# Side chains at the interface of a minibinder and a fungal dehydrogenase

The target is a short-chain dehydrogenase/reductase (SDR) from Aspergillaceae: MSSPLPIVICALDSGIGKPVSELLLPEFEVTHFIQSLSAAQSEIPHLLAGRDPQSPHINDVGTKDYSRAVRAIIFGRGFDLEDIEALRENVASISQDPVVWIAGDPSRKPPPGAVPPPNYHQLVAGVARKLLGGWVEAGATSNEFILY

The starting design is a minibinder of 82 residues: SRYVREFRELLFRVIRALAEDPDEAEFYMEVLDEIDDPDEMLYVIWMFLNNNIEDPKAANRLYLYLRRVAKRLKKKEKKKKN

The two are predicted to dock like this:
């Protein structure tokens, strides 16, 4: 209720990780930030079980408080949807609580050569907050897979 | 500049017309208020349309239209300076 919901973000570029994490507080706590599919495959099962991901720290993002199992997994663009779906299926039985998965819709990619604004982190955090907030307001009772 | 203000105001009208709820409209308008480069505004409006129009083809048609409007407004501004 007053405790932040623990989440993990997977994105190739860590540059927005800290500002996005800060903007998602107090409702959502980014505990870990993953930068490759292979790391996601290795680390997410531990995070879903409420355990330390047992991997080298590649980046300085996330609270690193692994005591609570993550409830949301968000992928930035740059990961193939088929790989995300396969990972989700492979780890489906680990969590004791519903977990929402959020990933980019391949049919809705940014136009080539698109120029992200300097406040891109605000945009990313706002979209993430809307999707996470909607899932929580619906009761956080579904293992939903949301595309953005 | 006048071109930037006119384009931002157009995007505000699009957002107000299409947003699923008032909080989402306010969010996107706040992001746009901090931007003075229309190419960056176009990125923001693309994300807005993608999240608020269910048909991707319709979202893309409107995005391309808004991109053309931005180019026309920029041309009008440059002609007035000469």
């Amino acid at each position: 209720m007053s405790s932040p919901l623990p989440i993990v973000i997977c994105a190739l570029d860590s540059g927005i990780g800290k500002p996005v994490s800060e903007l998602l507080l107090p409702e959502f706590e980014v505990t870990h930030f993953i930068q490759s599919l292979s790391a996601a495959q290795s680390e997410i099962p531990h995070l879903l079980a409420g355990r330390d991901p047992q991997s080298p720290h590649i980046n300085d993002v996330g609270t690193k408080d692994y005591s609570r199992a993550v409830r949301a997994i968000i992928f930035g663009r740059g990961f193939d949807l088929e790989d995300i779906e396969a990972l989700r299926e492979n780890v489906a039985s680990i969590s004791q609580d519903p977990v929402v998965w959020i990933a980019g819709d391949p049919s809705r990619k940014p136009p080539p050569g698109a120029v992200p604004p300097p406040n891109y982190h605000q945009l990313v955090a706002g979209v993430a907050r809307k999707l996470l907030g909607g899932w929580v307001e619906a009761g956080a009772t579904s293992n939903e897979f949301i595309l953005y | 500049s006048r071109y930037v203000r006119e384009f931002r105001e157009l995007l505000f009208r699009v957002i107000r017309a299409l947003a699923e709820d008032p909080d989402e409209a306010e969010f996107y308008m706040e992001v746009l208020d901090e931007i003075d480069d229309p190419d960056e505004m176009l990125y923001v409006i693309w994300m807005f349309l993608n999240n608020n129009i269910e048909d991707p083809k319709a979202a893309n048609r409107l995005y391309l239209y808004l991109r053309r409007v931005a180019k026309r407004l920029k041309k009008k501004e440059k002609k007035k300076k000469n």

The target site has two parts. A proline-rich loop runs from S107 to N119, with R108 near its beginning. The helix that follows presents nonpolar surface at Y120, L123, G126, V127 and L131, along with polar Q122 and positively charged K130.

The binder's helix 2 lies mainly against the target helix, while its helix 3 follows the target loop and also reaches L123. All structures and binding effects described here are computed, and none is measured. Mutations are always in the binder, and each mutant is built from and compared with the best design so far.

## 1. Y43->F/W46->Y

Both residues are on helix 3. Y43 rests against target residues A114 to P117, Y120 and L123, and W46 covers the target's R108 to P111.

Computed binding is about the same, so the starting design stays. F43 keeps its neighbors and adds the target's P110, while Y46 covers the same stretch and hydrogen bonds to the K109 backbone. Other aromatic rings seem able to serve this surface about equally well.

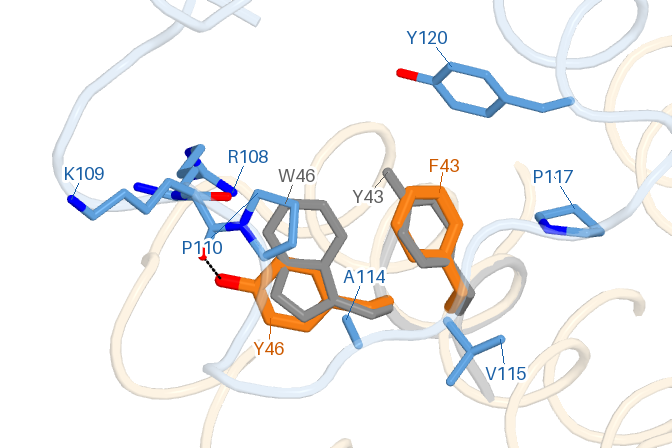
Y43->F/W46->Y, with old side chains in gray, new ones in orange and target residues, including K109, P110 and P117, in blue. The close-ups each come from a single predicted structure, whose polar contacts are dashed; the text goes by what most predictions agree on, which may be fewer bonds.

## 2. E24->K/E34->R

On helix 2, E24 lies against the target's K130 and forms a salt bridge with it, and E34 hydrogen bonds to the target's N119.

Computed binding goes down sharply, and the mutant is dropped. K24 still meets K130, but without the salt bridge, and R34 only grazes N119 and Q122. Placing like charges together is a likely cause, although the lost hydrogen bond may also matter.

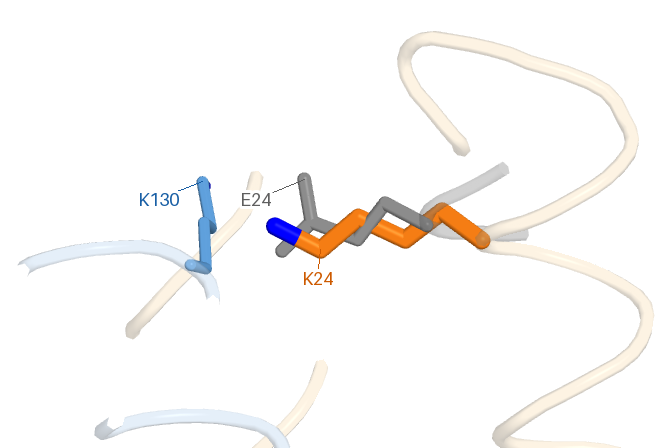
E24->K beside the target's K130.

## 3. I53->D/D55->N

In the loop after helix 3, the I53 backbone hydrogen bonds to the target's R108, which D55 just brushes.

The pair is predicted to be tolerated, with no gain to carry forward. D53 hardly reaches R108, N55 has no stable contact, and the binder's E54 and P56 also lose hold of R108. The contacts do not explain why these losses cost so little.

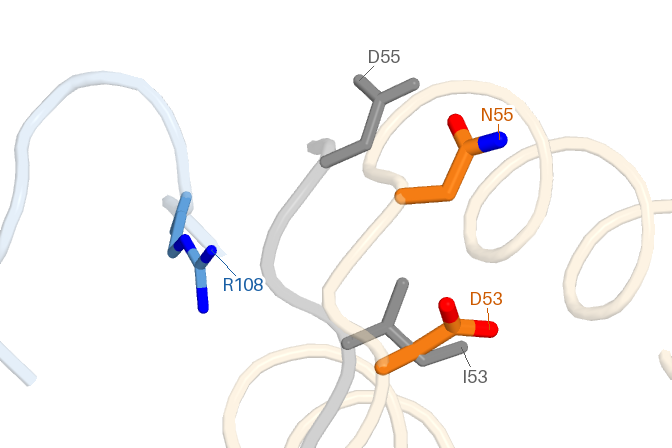
I53->D/D55->N near the target's R108.

## 4. I35->L/N50->Y

I35, in the loop before helix 3, touches the target's P117. N50, on helix 3, lies against the target's R108 and hydrogen bonds to it through both backbone and side chain.

This mutant is expected to be a weaker binder and is set aside. L35 adds contact with P118, but Y50 meets R108 without either hydrogen bond. The binder's E20 loses its salt bridge to K130, and its P56 leaves R108. A bulky ring probably cannot reproduce asparagine's bonding geometry, though L35 may share the blame.

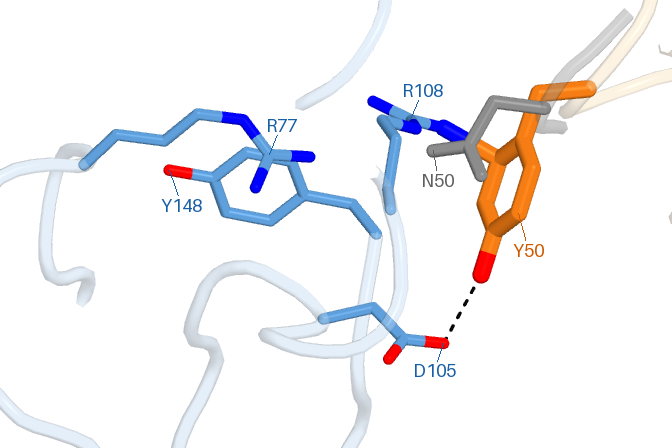
N50->Y among the target's R77, D105, R108 and Y148.

## 5. E34->Q/W46->F

E34 on helix 2 hydrogen bonds to the target's N119, and W46 on helix 3 lies across the target's R108 to P111.

Computed binding goes up, making this the best design so far. Q34 bonds to the target's Q122 instead, and F46 touches the same four residues as the tryptophan. A neutral amide can both donate and accept hydrogen bonds, and a smaller ring may fit the prolines more easily. Either change could account for the gain.

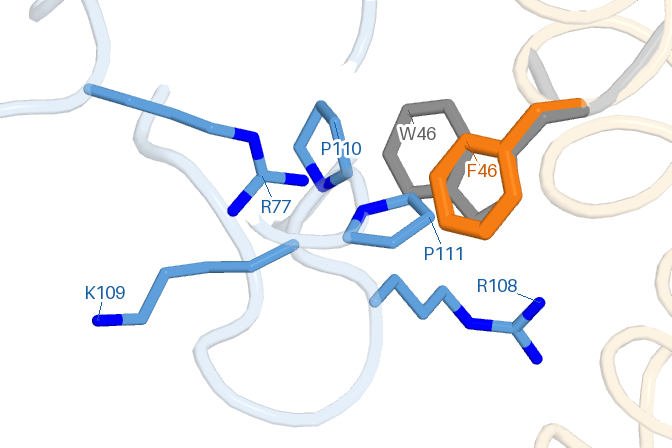
W46->F with the target's R77 and R108 to P111.

## 6. N51->L/N60->Y

N51, on helix 3, makes only glancing contact with the target's V127, K130 and Y148. N60, on helix 4, has no lasting target contact.

The pair is predicted to be advantageous, and both mutations are carried forward. L51 settles against V127, while Y60 skims the target's P111. The binder's Q34, N50 and N52 gain hydrogen bonds to N119, the R108 backbone and K130, respectively, though its F27 leaves L123. Leucine plausibly suits the nonpolar valine better than an amide does, but its effect is not isolated.

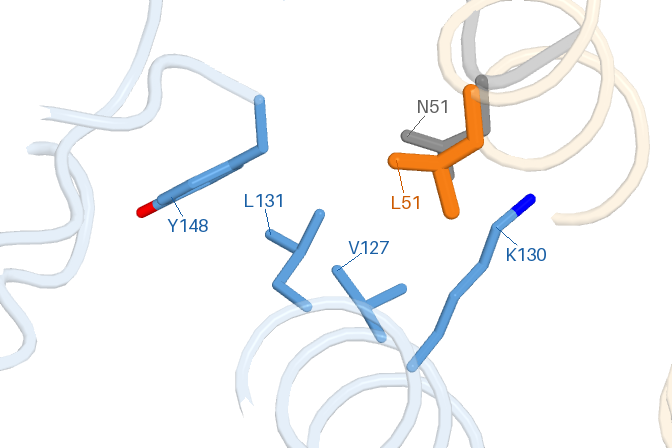
N51->L facing the target's V127, K130, L131 and Y148.

## 7. E20->P/E54->D

Both positions are in binder loops. E20 now scarcely reaches the target's K130, and the E54 backbone hydrogen bonds to the target's R108.

Computed binding holds level, and neither mutation is kept. P20 makes no persistent contact, while D54 retains the backbone bond. A bond made by the main chain probably cares little about a shorter side chain.

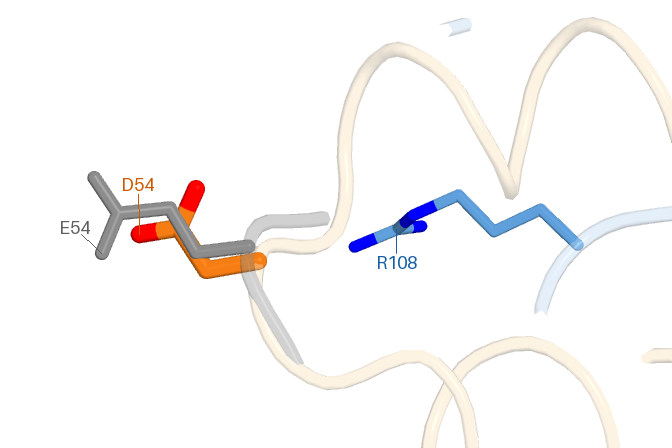
E54->D next to the target's R108.

## 8. D39->E/E40->Q

Early in helix 3, D39 touches the target's V115, and E40 touches V115, P117 and P118.

The mutant is about equal by the score and is not adopted. E39 stays on V115. Q40 keeps V115 and P117, loses P118 and hydrogen bonds to the P116 backbone. These target neighbors are nonpolar, so contact with the side chains' carbon atoms may count for more than charge.

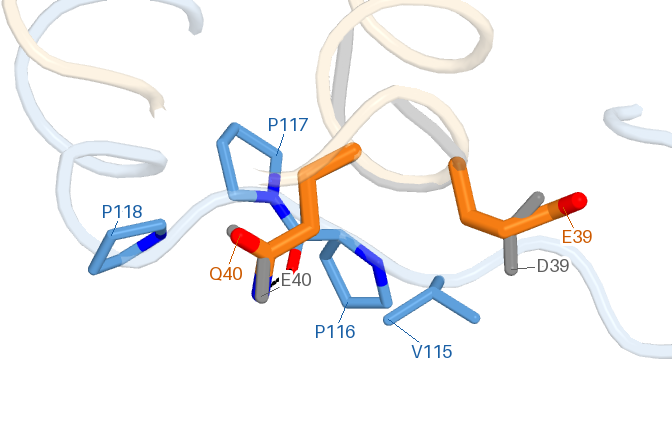
D39->E/E40->Q along the target's V115 to P118.

## 9. F27->L/V31->I

On helix 2, F27 lies over the target's Q122 and G126, and the V31 backbone hydrogen bonds to the target's N119.

These changes are predicted to be tolerated, leaving the best design so far in place. L27 retains only faint contact with G126, whereas I31 keeps the backbone bond and adds Q122 and L123. The larger residue at 31 may compensate for the smaller one at 27.

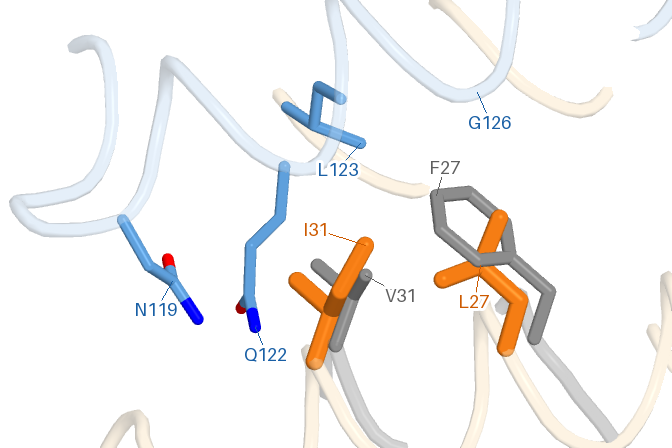
F27->L/V31->I opposite the target's N119, Q122, L123 and G126.

## 10. E20->D

Loop residue E20, in marginal contact with the target's K130, is shortened by one carbon.

Computed binding is essentially unchanged, so E20 stays. D20 does form a salt bridge with K130. Such a pair may yield little overall, since both charges give up favorable interactions with water to make it.

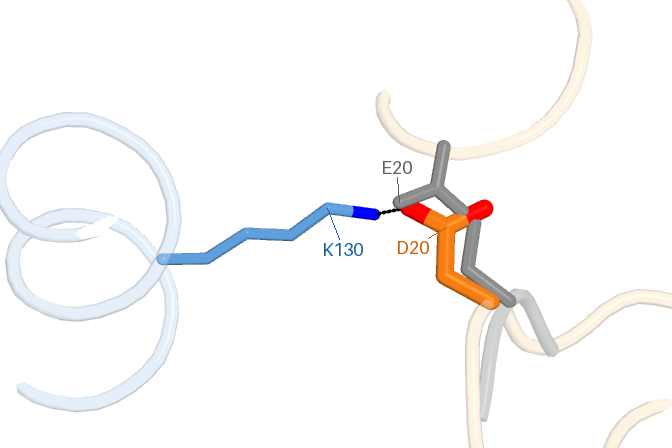
E20->D with the target's K130.

## 11. E20->Y/F46->E

E20 sits at the fringe of the target's K130, and F46 on helix 3 covers the target's R108 to P111.

The mutant is expected to bind about equally well and is not retained. Y20 finds no stable partner. E46 keeps only P110 of its four neighbors but forms a salt bridge with the target's R77. Among other shifts, the binder's D39 gains a backbone hydrogen bond with V115. The new polar contacts may offset the loss of the ring.

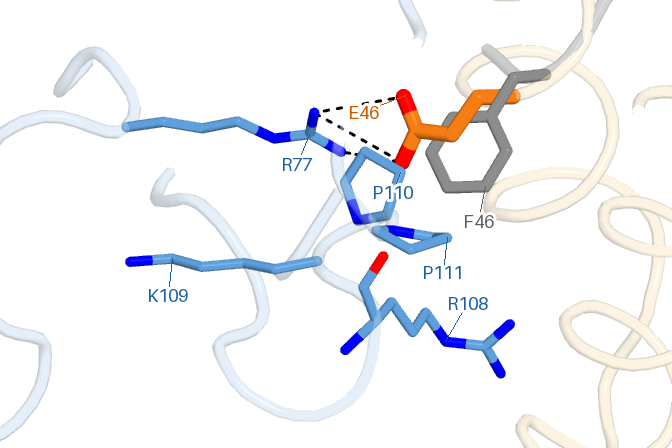
F46->E amid the target's R77 and R108 to P111.

## 12. F27->A/E54->V

The F27 ring on helix 2 covers the target's Q122 and G126, and loop residue E54 bonds to the target's R108 through its backbone.

This pair is predicted to be severely damaging and is discarded. V54 keeps the backbone bond, but A27 merely brushes L123. The binder's V31 and Q34 also lose their hydrogen bonds to N119 and Q122, respectively. Lost bulk at 27 is the likelier cause, since glycine leaves room on the target helix that alanine cannot fill, but V54 is not tested alone.

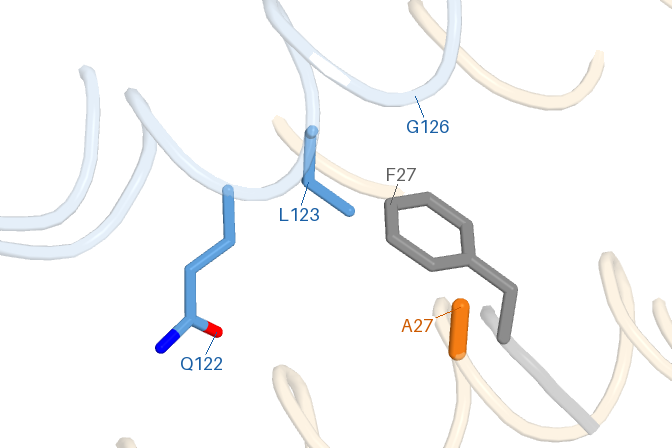
F27->A across from the target's Q122, L123 and G126.

## 13. V44->A

V44, in the middle of helix 3, contacts the target's P117 and L123.

The mutant is superior by the score and becomes the best design so far. A44 touches only L123. The binder's V31, M47 and L51 gain contacts with L123, Y120 and K130, respectively, while its Q34, E40 and Y43 give some up. A smaller side chain may let the surrounding surfaces settle together, and alanine also favors a helix more than branched valine does.

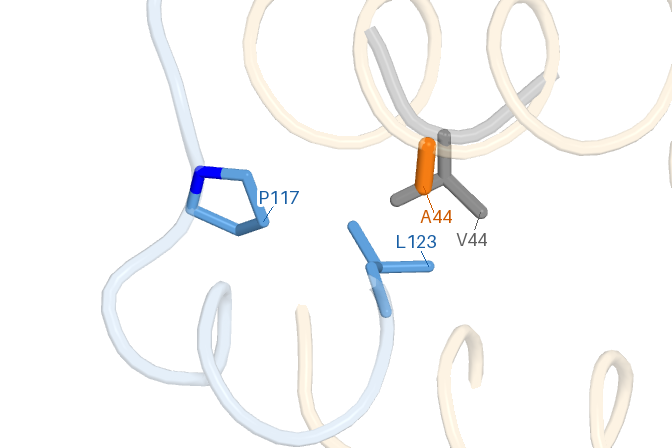
V44->A beside the target's P117 and L123.

## 14. F46->W/L51->A

On helix 3, F46 now rests on the target's P110 and P111, and L51 spans the target's V127, K130 and L131.

Computed binding goes down, so F46 and L51 stay. W46 adds contact with R108 and K109 and hydrogen bonds to the R108 backbone. A51 is left with just a backbone bond to K130. Uncovering the nonpolar patch probably hurts, though restoring tryptophan could also undo part of the gain in mutant 5.

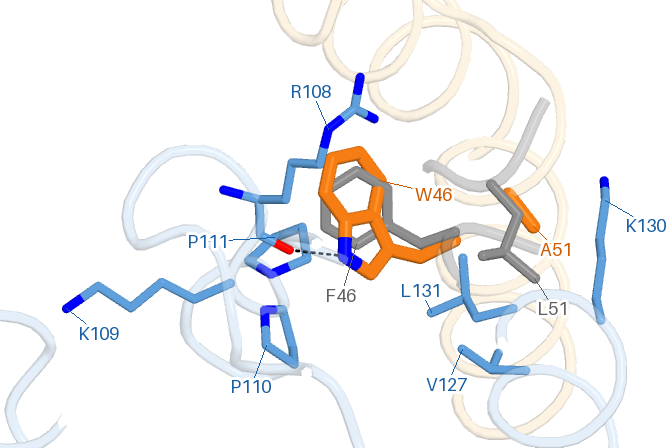
F46->W/L51->A with the target's R108 to P111, V127, K130 and L131.

## 15. F27->N/N50->W

F27 on helix 2 meets the target's Q122 and G126. N50 on helix 3 hydrogen bonds to both the side chain and backbone of the target's R108.

The result is expected to be a much weaker binder and is rejected. N27 bonds to the Q122 backbone but no longer covers G126, and W50 leans on R108 without hydrogen bonds. The binder's E20 and L51 also lose their interactions with K130. Both mutations may contribute, echoing the lost bulk in mutant 12 and the lost bonds in mutant 4.

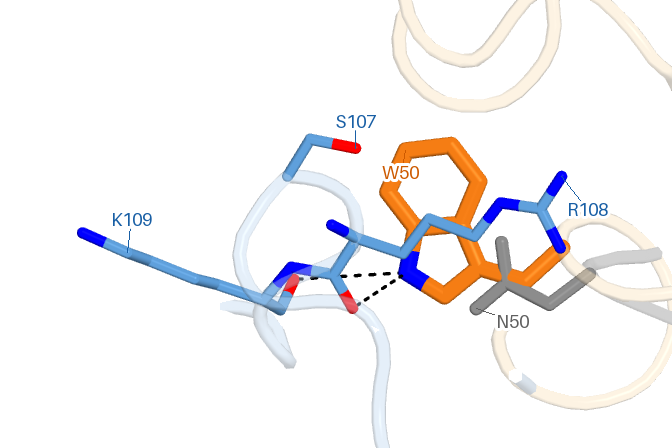
N50->W near the target's S107, R108 and K109.

## 16. A44->D

The methyl group of A44 on helix 3 sits against the target's L123.

The mutant is far inferior by the score, and alanine stays. D44 still touches L123, while the binder's L51 loses L131 and its Q34 regains a bond to N119. The likely cost is removing a charged group from water to place it against a leucine that cannot bond with it. Aspartate is also a poor helix former.

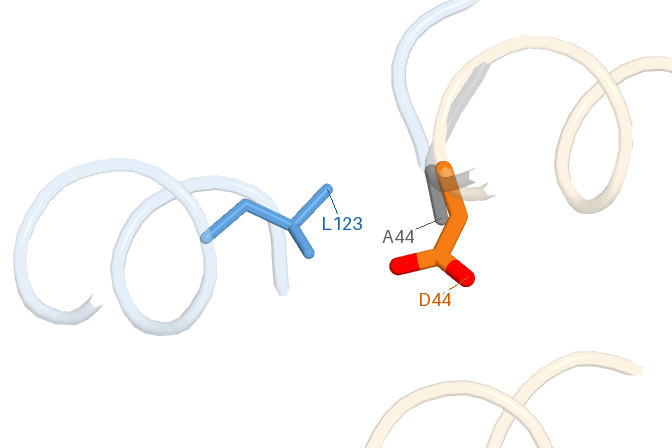
A44->D against the target's L123.

## What this target wants from a binder

The best design overall is mutant 13, carrying E34->Q/V44->A/W46->F/N51->L/N60->Y: SRYVREFRELLFRVIRALAEDPDEAEFYMEVLDQIDDPDEMLYAIFMFLNLNIEDPKAAYRLYLYLRRVAKRLKKKEKKKKN

It is expected to be a far stronger binder than the starting design, and its interface is predicted with confidence.

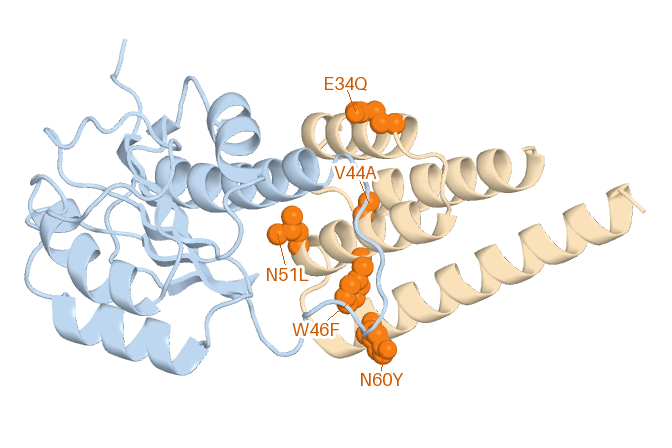
The final complex, with the target in pale blue, the binder in pale orange and the side chains that differ from the start as orange spheres.

Against the target helix, the predictions favor nonpolar side chains of suitable size: a large one at binder position 27 over G126, alanine at 44 against L123, and leucine at 51 by V127 and L131. Only the benefit of A44 is isolated by a single mutation. The favored design also has an acid at 24 for the target's K130 and glutamine at 34 for its Q122.

Along the target loop, the predictions favor keeping the binder's N50 hydrogen bonded to R108. Aromatic rings at 43 and 46 cover the prolines, although glutamate at 46 is tolerated in a mutant where it reaches the target's R77. The changes tried at binder positions 20, 39, 40, 53 and 55 make little computed difference.

The predictions argue most directly against aspartate at 44. With less certainty, because the mutations come in pairs, they also disfavor positive charges at 24 and 34, small or polar residues at 27, bulky rings at 50 and alanine at 51.